Designing an antibody against a Cyanobium winged helix-turn-helix protein

The target is a winged helix-turn-helix domain-containing protein from unclassified Cyanobium, possibly one domain of it: MSRGGESITLTGREFELLHLLLRQPNQVHSREAILNAVWGEQWVGDDNVLDVYIRALRRKLEREGQPTLMQTVRGVGFMLKEAPPRA

The starting antibody Fv, numbered sequentially along each chain, is: VH: EVQLVESGGGLVQPGGSLRLSCAASGFTSTFSEMHWVRQSPGKGLEWVARILPFINFKRYADSVKGRFTISADTSKNTAYLQMNSLRAEDTAIYYCSRTSYGNGFAMEYWGQGTLVTVSS VL: DIQMTQSPILLSASVGDRVTITCRASQDINNNLAWYQQRTNGSPRLLIYSASSLYSGVPSRFSGSRSGTDFTLTISSLQPEDEADYYCQQDLGESVTFGAGTKVEIK

This is the structural model for those sequences.
Amino acid sequence: MSRGGESITLTGREFELLHLLLRQPNQVHSREAILNAVWGEQWVGDDNVLDVYIRALRRKLEREGQPTLMQTVRGVGFMLKEAPPRA
Amino acid sequence: EVQLVESGGGLVQPGGSLRLSCAASGFTSTFSEMHWVRQSPGKGLEWVARILPFINFKRYADSVKGRFTISADTSKNTAYLQMNSLRAEDTAIYYCSRTSYGNGFAMEYWGQGTLVTVSS
Amino acid sequence: DIQMTQSPILLSASVGDRVTITCRASQDINNNLAWYQQRTNGSPRLLIYSASSLYSGVPSRFSGSRSGTDFTLTISSLQPEDEADYYCQQDLGESVTFGAGTKVEIK
Repeated sequence: MSRGGESITLTGREFELLHLLLRQPNQVHSREAILNAVWGEQWVGDDNVLDVYIRALRRKLEREGQPTLMQTVRGVGFMLKEAPPRA
Repeated sequence: EVQLVESGGGLVQPGGSLRLSCAASGFTSTFSEMHWVRQSPGKGLEWVARILPFINFKRYADSVKGRFTISADTSKNTAYLQMNSLRAEDTAIYYCSRTSYGNGFAMEYWGQGTLVTVSS
Repeated sequence: DIQMTQSPILLSASVGDRVTITCRASQDINNNLAWYQQRTNGSPRLLIYSASSLYSGVPSRFSGSRSGTDFTLTISSLQPEDEADYYCQQDLGESVTFGAGTKVEIK
């Protein structure tokens, strides 16, 4: 049941996505803003690429006991929400 | 307020090992990231390693990969750098630094540094 | 790795001068750049984050700007206490990279 001591593995895109959200947590980042920031303003690919990376990152946060940190705000975008401090 | 204090530096022979500690005091966010940054005498800053403890994410500079291990004990607010197979070029002042969110996740806090000398 | 090319290596200026230091990133890093000051025998100190945001407590004579992959730190009126080494730092990638540094001297 324990996660052992090995470092979590993130792809380069997963890291960039996580770090973007960490710079301004508790704020919703629009899909367009995320795509521009991580894939560049010249991005012309399928928007679904973001959903793939969000899902992958959410799964990795879940494995580390952080399942609610990555939140989807329907019709707007995504945010990394800091849990309240534990008492 | 956050303060960082490095310790564990000293003189060691090539091939030896040393463990650095970085003790923090003050409140630390769940998302705080810790870094080790070194500076050889008369040289610039060189990033060494990072850890994001809440998901156990770690990365290392190529120059230290396989030899150094960063870790953290969040219950003690302390980061560590285990340095093995030390070389002369690892001689430097080692700083720890800590980020906080809301400031671009930049290295907001820095310790005073601890000197590591690798010499026969 | 993302490389940061910092220039000049050495800058000598008089008190009151406007001083500019430049970093060029080897690829697009958006605004993921910070500037640090290090005085002789001191630890680094954050000046600018997110390319252009002034860190709390840093004098307003310091400013940062971005044009594409070119980043500039400006000291609008150099003061004696600004004699130091200055470093840019990118944090887009998994690895962090510092520029080689700029020594600012008062002549």

All structures and outcomes here are computed predictions, not measurements.

Problem: What happens when heavy-chain N56I in CDR-H2 accompanies light-chain E94P in CDR-L3?

Solution: The pair is predicted to be harmless, and the starting design remains the reference. Asn56 hydrogen-bonds with the target's Glu6, Ser7 and Ile8, which isoleucine only grazes, while Pro94 keeps the glutamate's contact with target Phe15. Why the lost bonds cost so little is unclear.

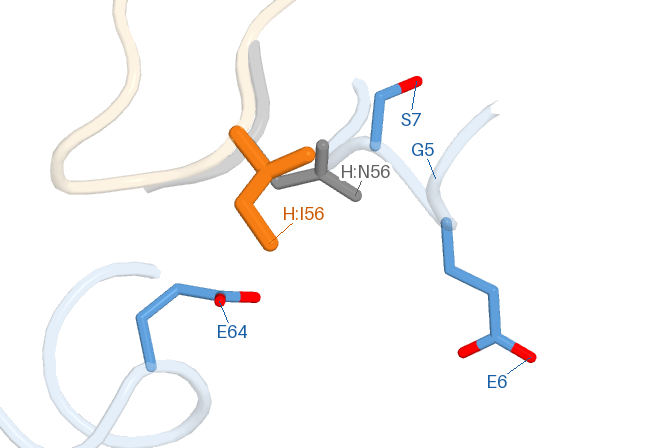
Heavy-chain N56I near target Glu6, Ser7 and Glu64, with the old side chain gray, the new one orange and the target blue. Only one of the repeated predictions is pictured each time, with dashes for its possible hydrogen bonds; a bond that most other predictions lack is treated as absent in the text.

Problem: How does heavy-chain T30N, in CDR-H1, fare?

Solution: The modelled interface is about as good, so the reference stays. Threonine merely brushes target Glu82, and asparagine finds no lasting partner.

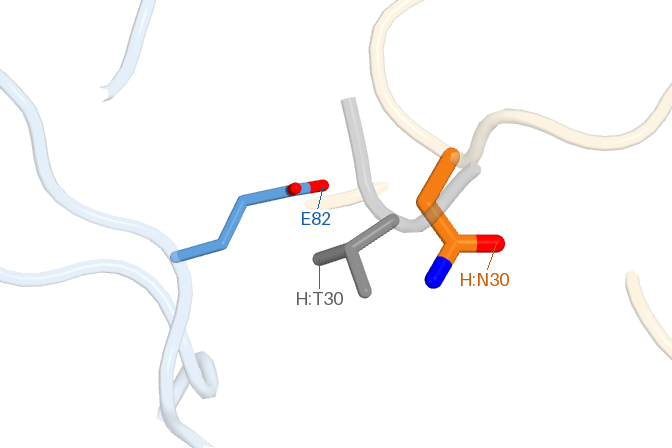
Heavy-chain T30N beside target Glu82.

Problem: What does light-chain L92K do in CDR-L3?

Solution: It is predicted to strengthen binding and becomes the reference. Leucine hardly reaches the target's Phe15, Glu16 and Arg23. Lysine lies against Glu16 and forms a salt bridge, so complementary charge probably explains the gain.

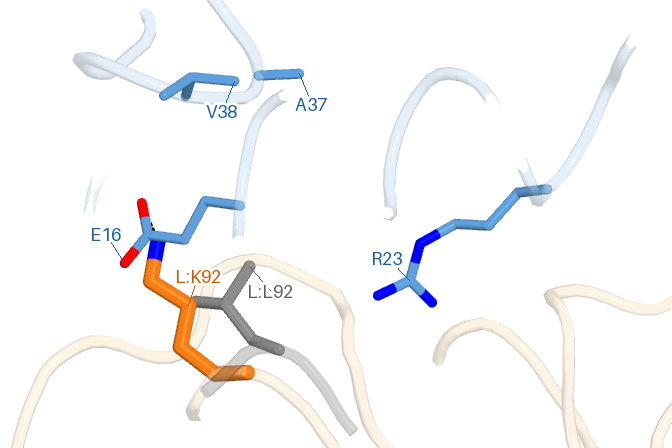
Light-chain L92K with target Glu16 and Arg23.

Problem: Does shortening a CDR-L1 side chain with light-chain I29V matter?

Solution: The replacement is predicted to be neutral and is not kept. Neither residue holds a contact with the target.

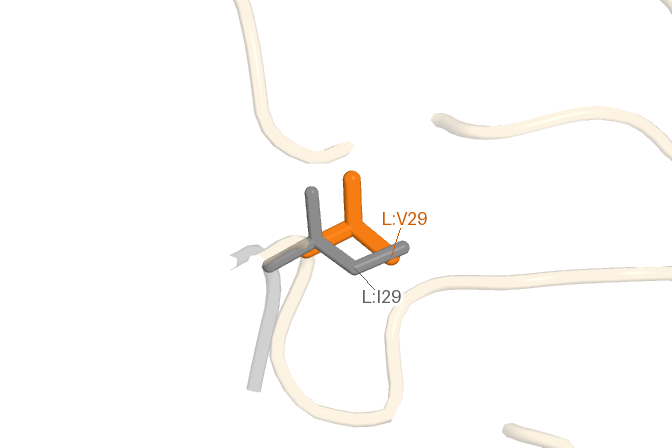
Light-chain I29V, with no target residue close enough to draw.

Problem: What follows from heavy-chain F57Y in CDR-H2 with light-chain N32H in CDR-L1?

Solution: The modelled interface improves, and this mutant is the new reference. Tyr57 keeps the ring against target Leu10 and Phe15 but leaves Ile8. His32 preserves a hydrogen bond to target Arg23 and also rests against it. Heavy-chain Phe54 and Ile55 shift onto the target's Leu61 and Leu18, respectively. Better nonpolar packing may contribute, but neither replacement can be credited alone.

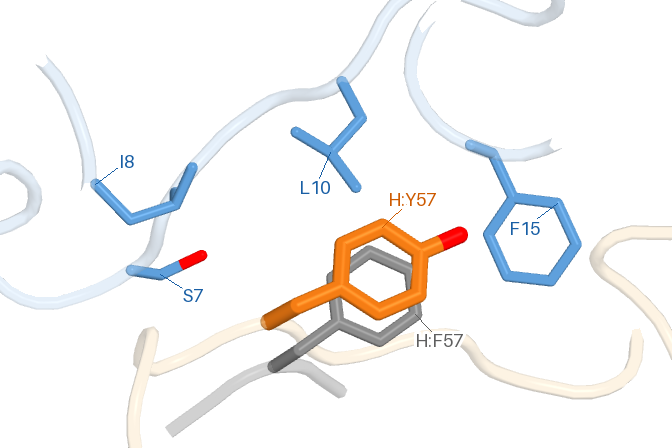
Heavy-chain F57Y with target Ile8, Leu10 and Phe15.

Problem: What if heavy-chain F54I, Y101L and F105W change CDR-H2 and CDR-H3 together?

Solution: The combination is predicted to be harmful and is dropped. Phe54 contacts the target's Leu18, Leu22, Leu61 and Leu69; isoleucine retains only Leu69 and turns to Gln66. Leu101 lacks the tyrosine hydroxyl and loses the hydrogen bond to target Glu82. Trp105 adds contact with target Arg23, apparently too little to compensate.

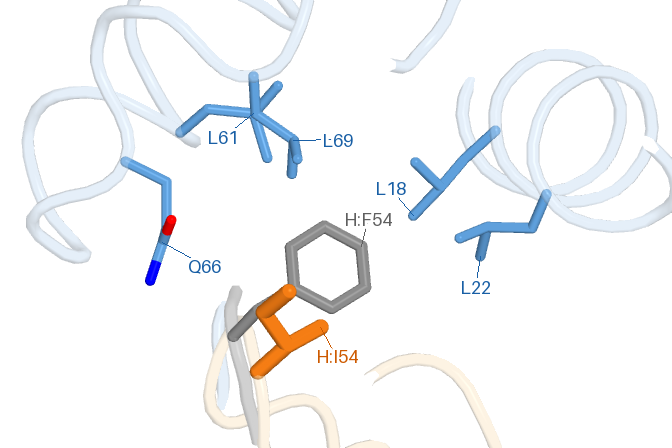
Heavy-chain F54I among target Leu18, Leu22, Leu61, Gln66 and Leu69.

Problem: How do heavy-chain F31A in CDR-H1 and N56W in CDR-H2 fare together?

Solution: The modelled interface deteriorates sharply, and the reference stands. No reliable binding position emerges. In the reference, Phe31 nestles among the target's Leu22, Pro25, Leu69, Leu80, Lys81 and Glu82, while Asn56 bonds to the backbone of target Glu6 and Ile8. Alanine may leave a cavity, tryptophan may crowd the loop, or both.

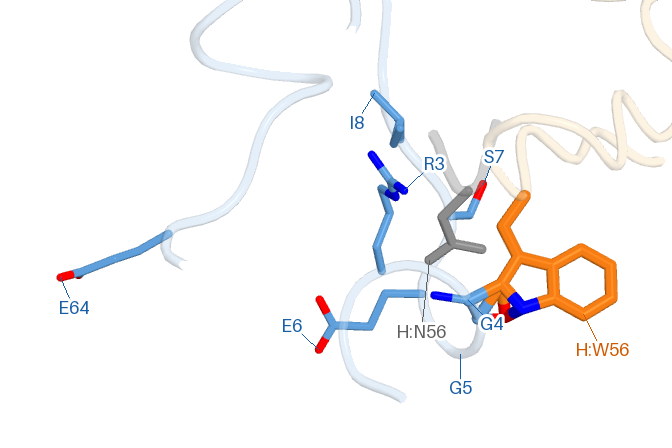
Heavy-chain N56W near target Glu6, Ser7, Ile8 and Glu64.

Problem: What comes of putting a charge in CDR-H3 with heavy-chain F105E?

Solution: It is predicted to weaken binding greatly and is discarded. Phenylalanine covers target His19 and Leu22. Glutamate hydrogen-bonds to His19 but leaves Leu22, and the backbone bond from heavy-chain Gly104 to target Arg23 disappears. A carboxylate is probably costly to bury beside this nonpolar patch.

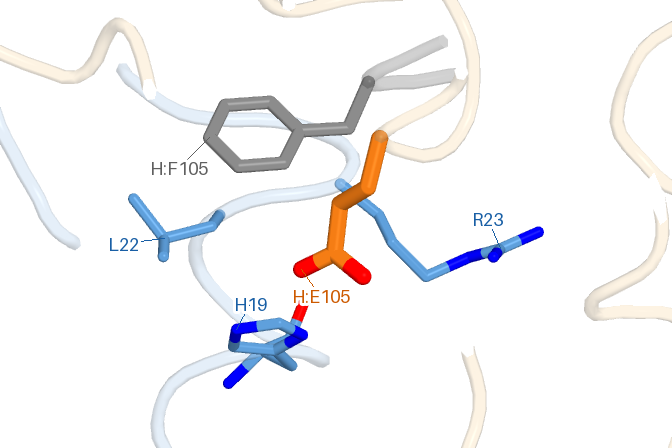
Heavy-chain F105E with target His19, Leu22 and Arg23.

Problem: And heavy-chain F105P, paired with S100D in the same loop?

Solution: This mutant is predicted to be helpful and takes over as the reference. Pro105 trades target His19 and Leu22 for Arg23, while heavy-chain Tyr101 moves from target Pro25 onto Leu22 and Arg23. Position 100 has no stable target contact before or after. The loop seems to rearrange so that tyrosine takes the lost ring's place, though either replacement could be responsible.

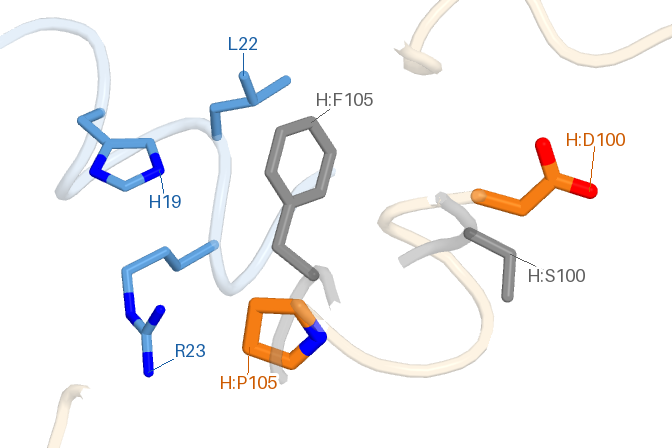
Heavy-chain F105P and S100D, with target His19, Leu22 and Arg23.

Problem: What is the effect of light-chain N30R in CDR-L1 plus D91E in CDR-L3?

Solution: The pair is predicted to be very harmful, leaving the reference unchanged. Unlike the unengaged asparagine, Arg30 touches target Ala37 and forms a salt bridge with Glu41. Glu91 pairs with target Arg23, but the backbone hydrogen bond from Asp91 to target His19 is lost. New salt bridges evidently guarantee nothing.

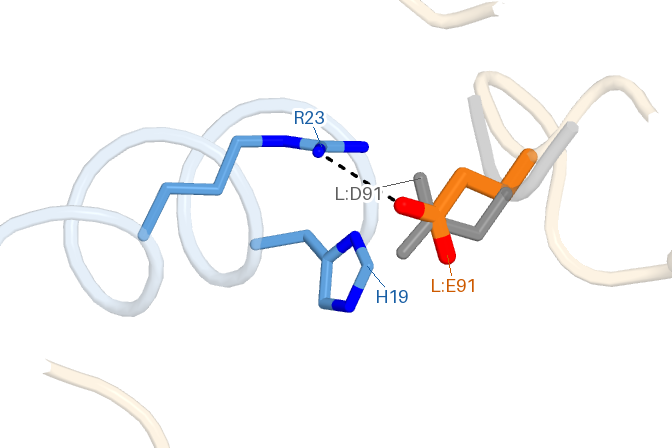
Light-chain D91E, from the paired mutant, with target His19 and Arg23.

Problem: What does light-chain D91E do alone?

Solution: The modelled interface deteriorates, though less severely, and the aspartate stays. Again the His19 bond gives way to an Arg23 salt bridge, and heavy-chain Tyr101 loses its contact with Arg23. The longer side chain may disturb this cluster. The comparison suggests that N30R adds its own penalty to the pair.

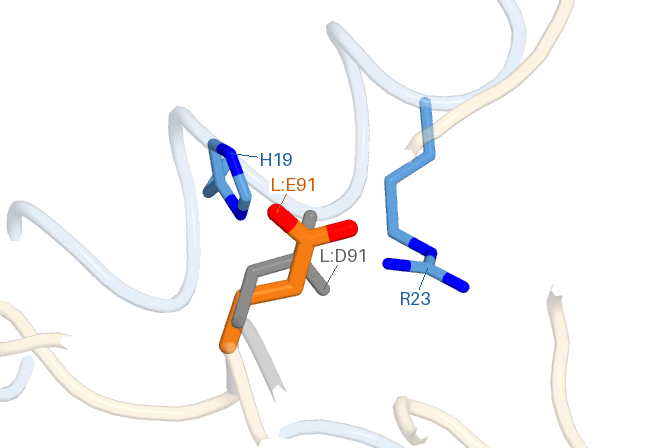
Light-chain D91E alone, with target His19 and Arg23.

Problem: What about heavy-chain R59Y in CDR-H2 and G102R in CDR-H3, with light-chain G93V in CDR-L3?

Solution: Together they are predicted to strengthen binding, giving a new reference. Gly102 only skims target Pro25, whereas arginine forms a salt bridge with Glu82. Position 59 remains unengaged, and Val93 only grazes target Phe15 and Glu16. Light-chain Lys92 also regains its Glu16 salt bridge, which has lapsed along the way. The charge pairs plausibly help, but no replacement is isolated.

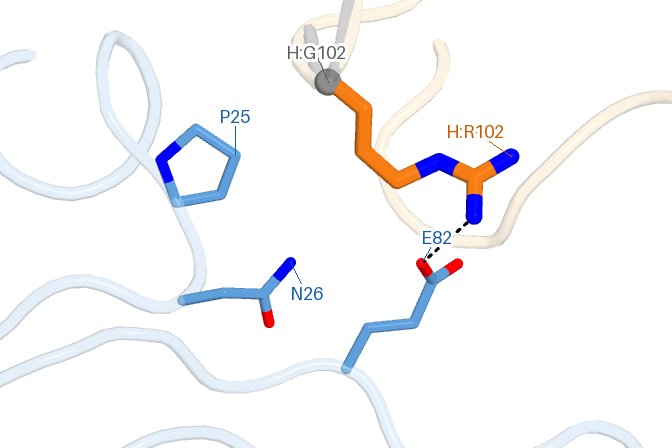
Heavy-chain G102R with target Pro25, Asn26 and Glu82.

Problem: What happens when heavy-chain Y101S puts a smaller hydroxyl-bearing residue in CDR-H3?

Solution: The replacement is predicted to be harmful and is not adopted. Tyrosine hydrogen-bonds to target His19 and lies across His19, Leu22 and Arg23; serine contacts only Pro25. Heavy-chain Glu33 and Arg50 take up bonding to His19, but Arg102 loses its salt bridge. The ring's reach and surface seem to matter.

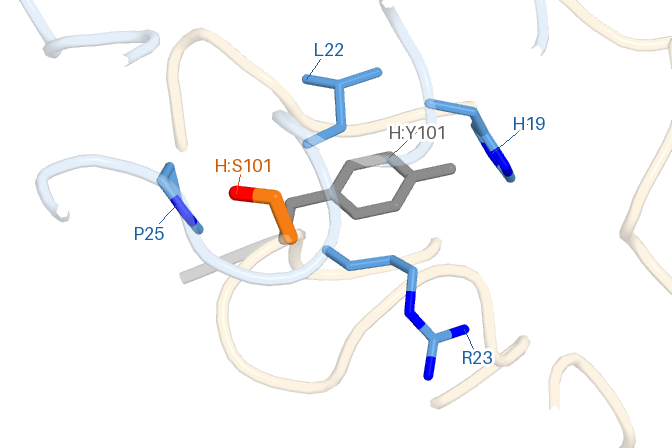
Heavy-chain Y101S with target His19, Leu22, Arg23 and Pro25.

Problem: How does heavy-chain F31R fare in CDR-H1?

Solution: Predicted binding weakens greatly, so Phe31 stays. Arginine abandons the pocket lined by target Leu22, Pro25, Leu69 and Leu80, instead bonding to the backbone of Lys81 and touching Ala83. Heavy-chain Phe54 and Ile55 lose leucine contacts too. The pocket appears to need a nonpolar occupant.

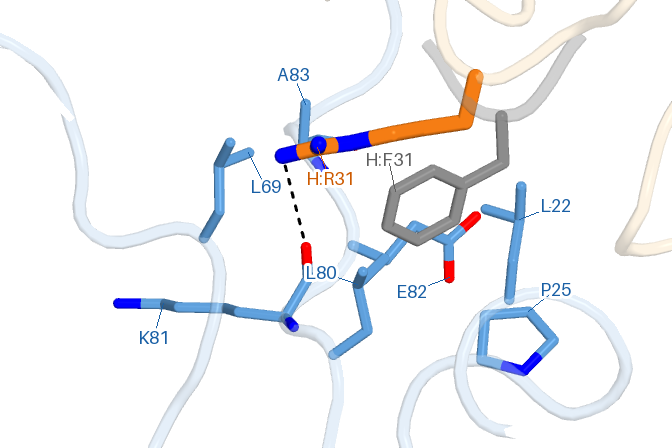
Heavy-chain F31R with target Leu22, Pro25, Leu69, Leu80, Lys81 and Ala83.

Problem: What results from heavy-chain F31Y and I55K with light-chain S50E in CDR-L2?

Solution: The modelled interface deteriorates badly, and the mutant is set aside. It cannot be placed reliably on the target. The replacements add a hydroxyl to the pocket-filling Phe31, put a charge where Ile55 meets target Leu18, Lys60 and Leu61, and remove the serine that hydrogen-bonds to target Arg23. Any of these could be responsible.

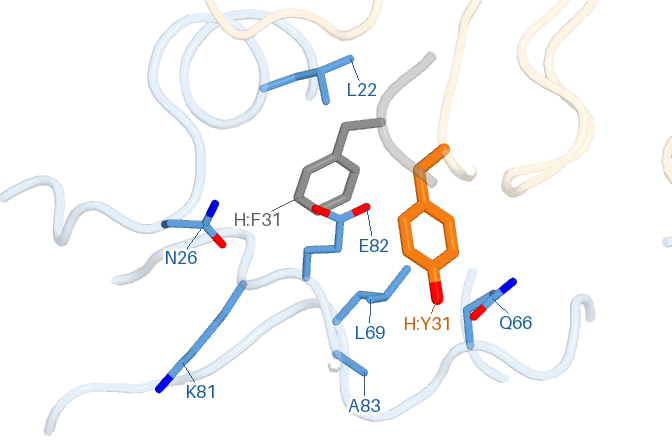
Heavy-chain F31Y, laid onto the reference pose, with target Leu22, Leu69, Lys81 and Glu82.

Problem: What do heavy-chain T30Y in CDR-H1 and Y101M and P105A in CDR-H3 do together?

Solution: They are predicted to be very harmful, and the reference holds. Tyr30 exchanges threonine's backbone bond to target Glu82 for contacts with Gln66 and Ala83. Met101 keeps target Leu22 but loses His19 and Arg23, which Ala105 scarcely reaches. Heavy-chain Phe54 and Ile55 also leave target Leu61. The loss is probably shared, although the blame cannot be divided.

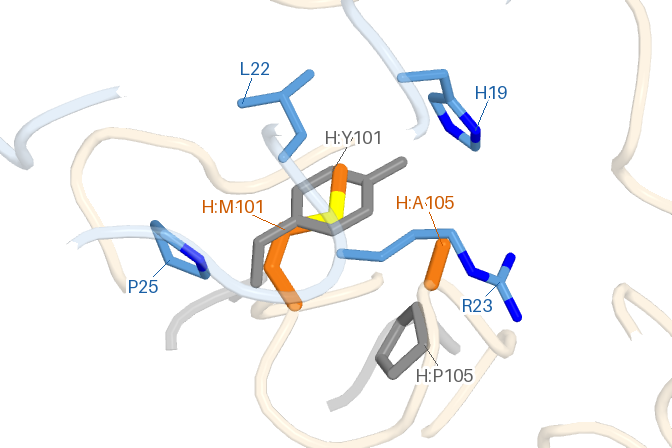
Heavy-chain Y101M and P105A with target His19, Leu22, Arg23 and Pro25.

The best design carries heavy-chain F57Y, R59Y, S100D, G102R and F105P and light-chain N32H, L92K and G93V. Its interface is confidently modelled and predicted to be far better than the starting one: VH: EVQLVESGGGLVQPGGSLRLSCAASGFTSTFSEMHWVRQSPGKGLEWVARILPFINYKYYADSVKGRFTISADTSKNTAYLQMNSLRAEDTAIYYCSRTDYRNGPAMEYWGQGTLVTVSS VL: DIQMTQSPILLSASVGDRVTITCRASQDINNHLAWYQQRTNGSPRLLIYSASSLYSGVPSRFSGSRSGTDFTLTISSLQPEDEADYYCQQDKVESVTFGAGTKVEIK

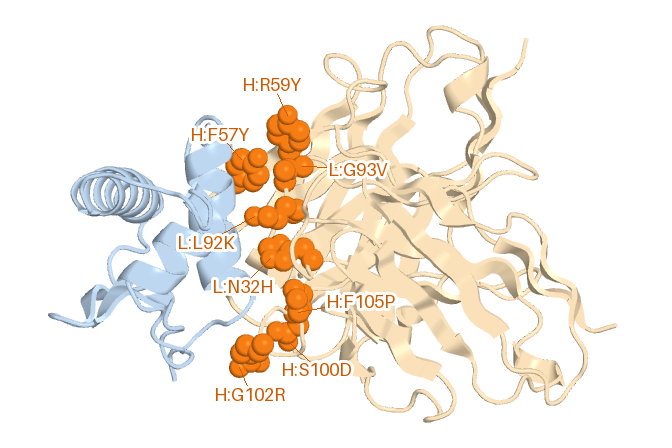
The final complex, target pale blue and binder pale orange, with side chains that differ from the start as orange spheres.

What does this target want? The predictions favor a nonpolar core: heavy-chain Phe31 in the pocket formed by target Leu22, Pro25, Leu69 and Leu80, with heavy-chain Phe54 and Ile55 on the neighboring leucines and a ring at heavy-chain 57 against target Phe15. Over the target's His19, Leu22 and Arg23, they favor heavy-chain Tyr101 and Pro105, flanked by light-chain His32 and the short acid Asp91. At the edges, they favor positive side chains facing glutamates: light-chain Lys92 for target Glu16 and, less certainly, heavy-chain Arg102 for target Glu82.

They disfavor arginine at heavy-chain 31, glutamate at heavy-chain 105, a small residue at heavy-chain 101 and a longer acid at light-chain 91. In these models, a new salt bridge or hydrogen bond tends not to pay when it displaces existing packing.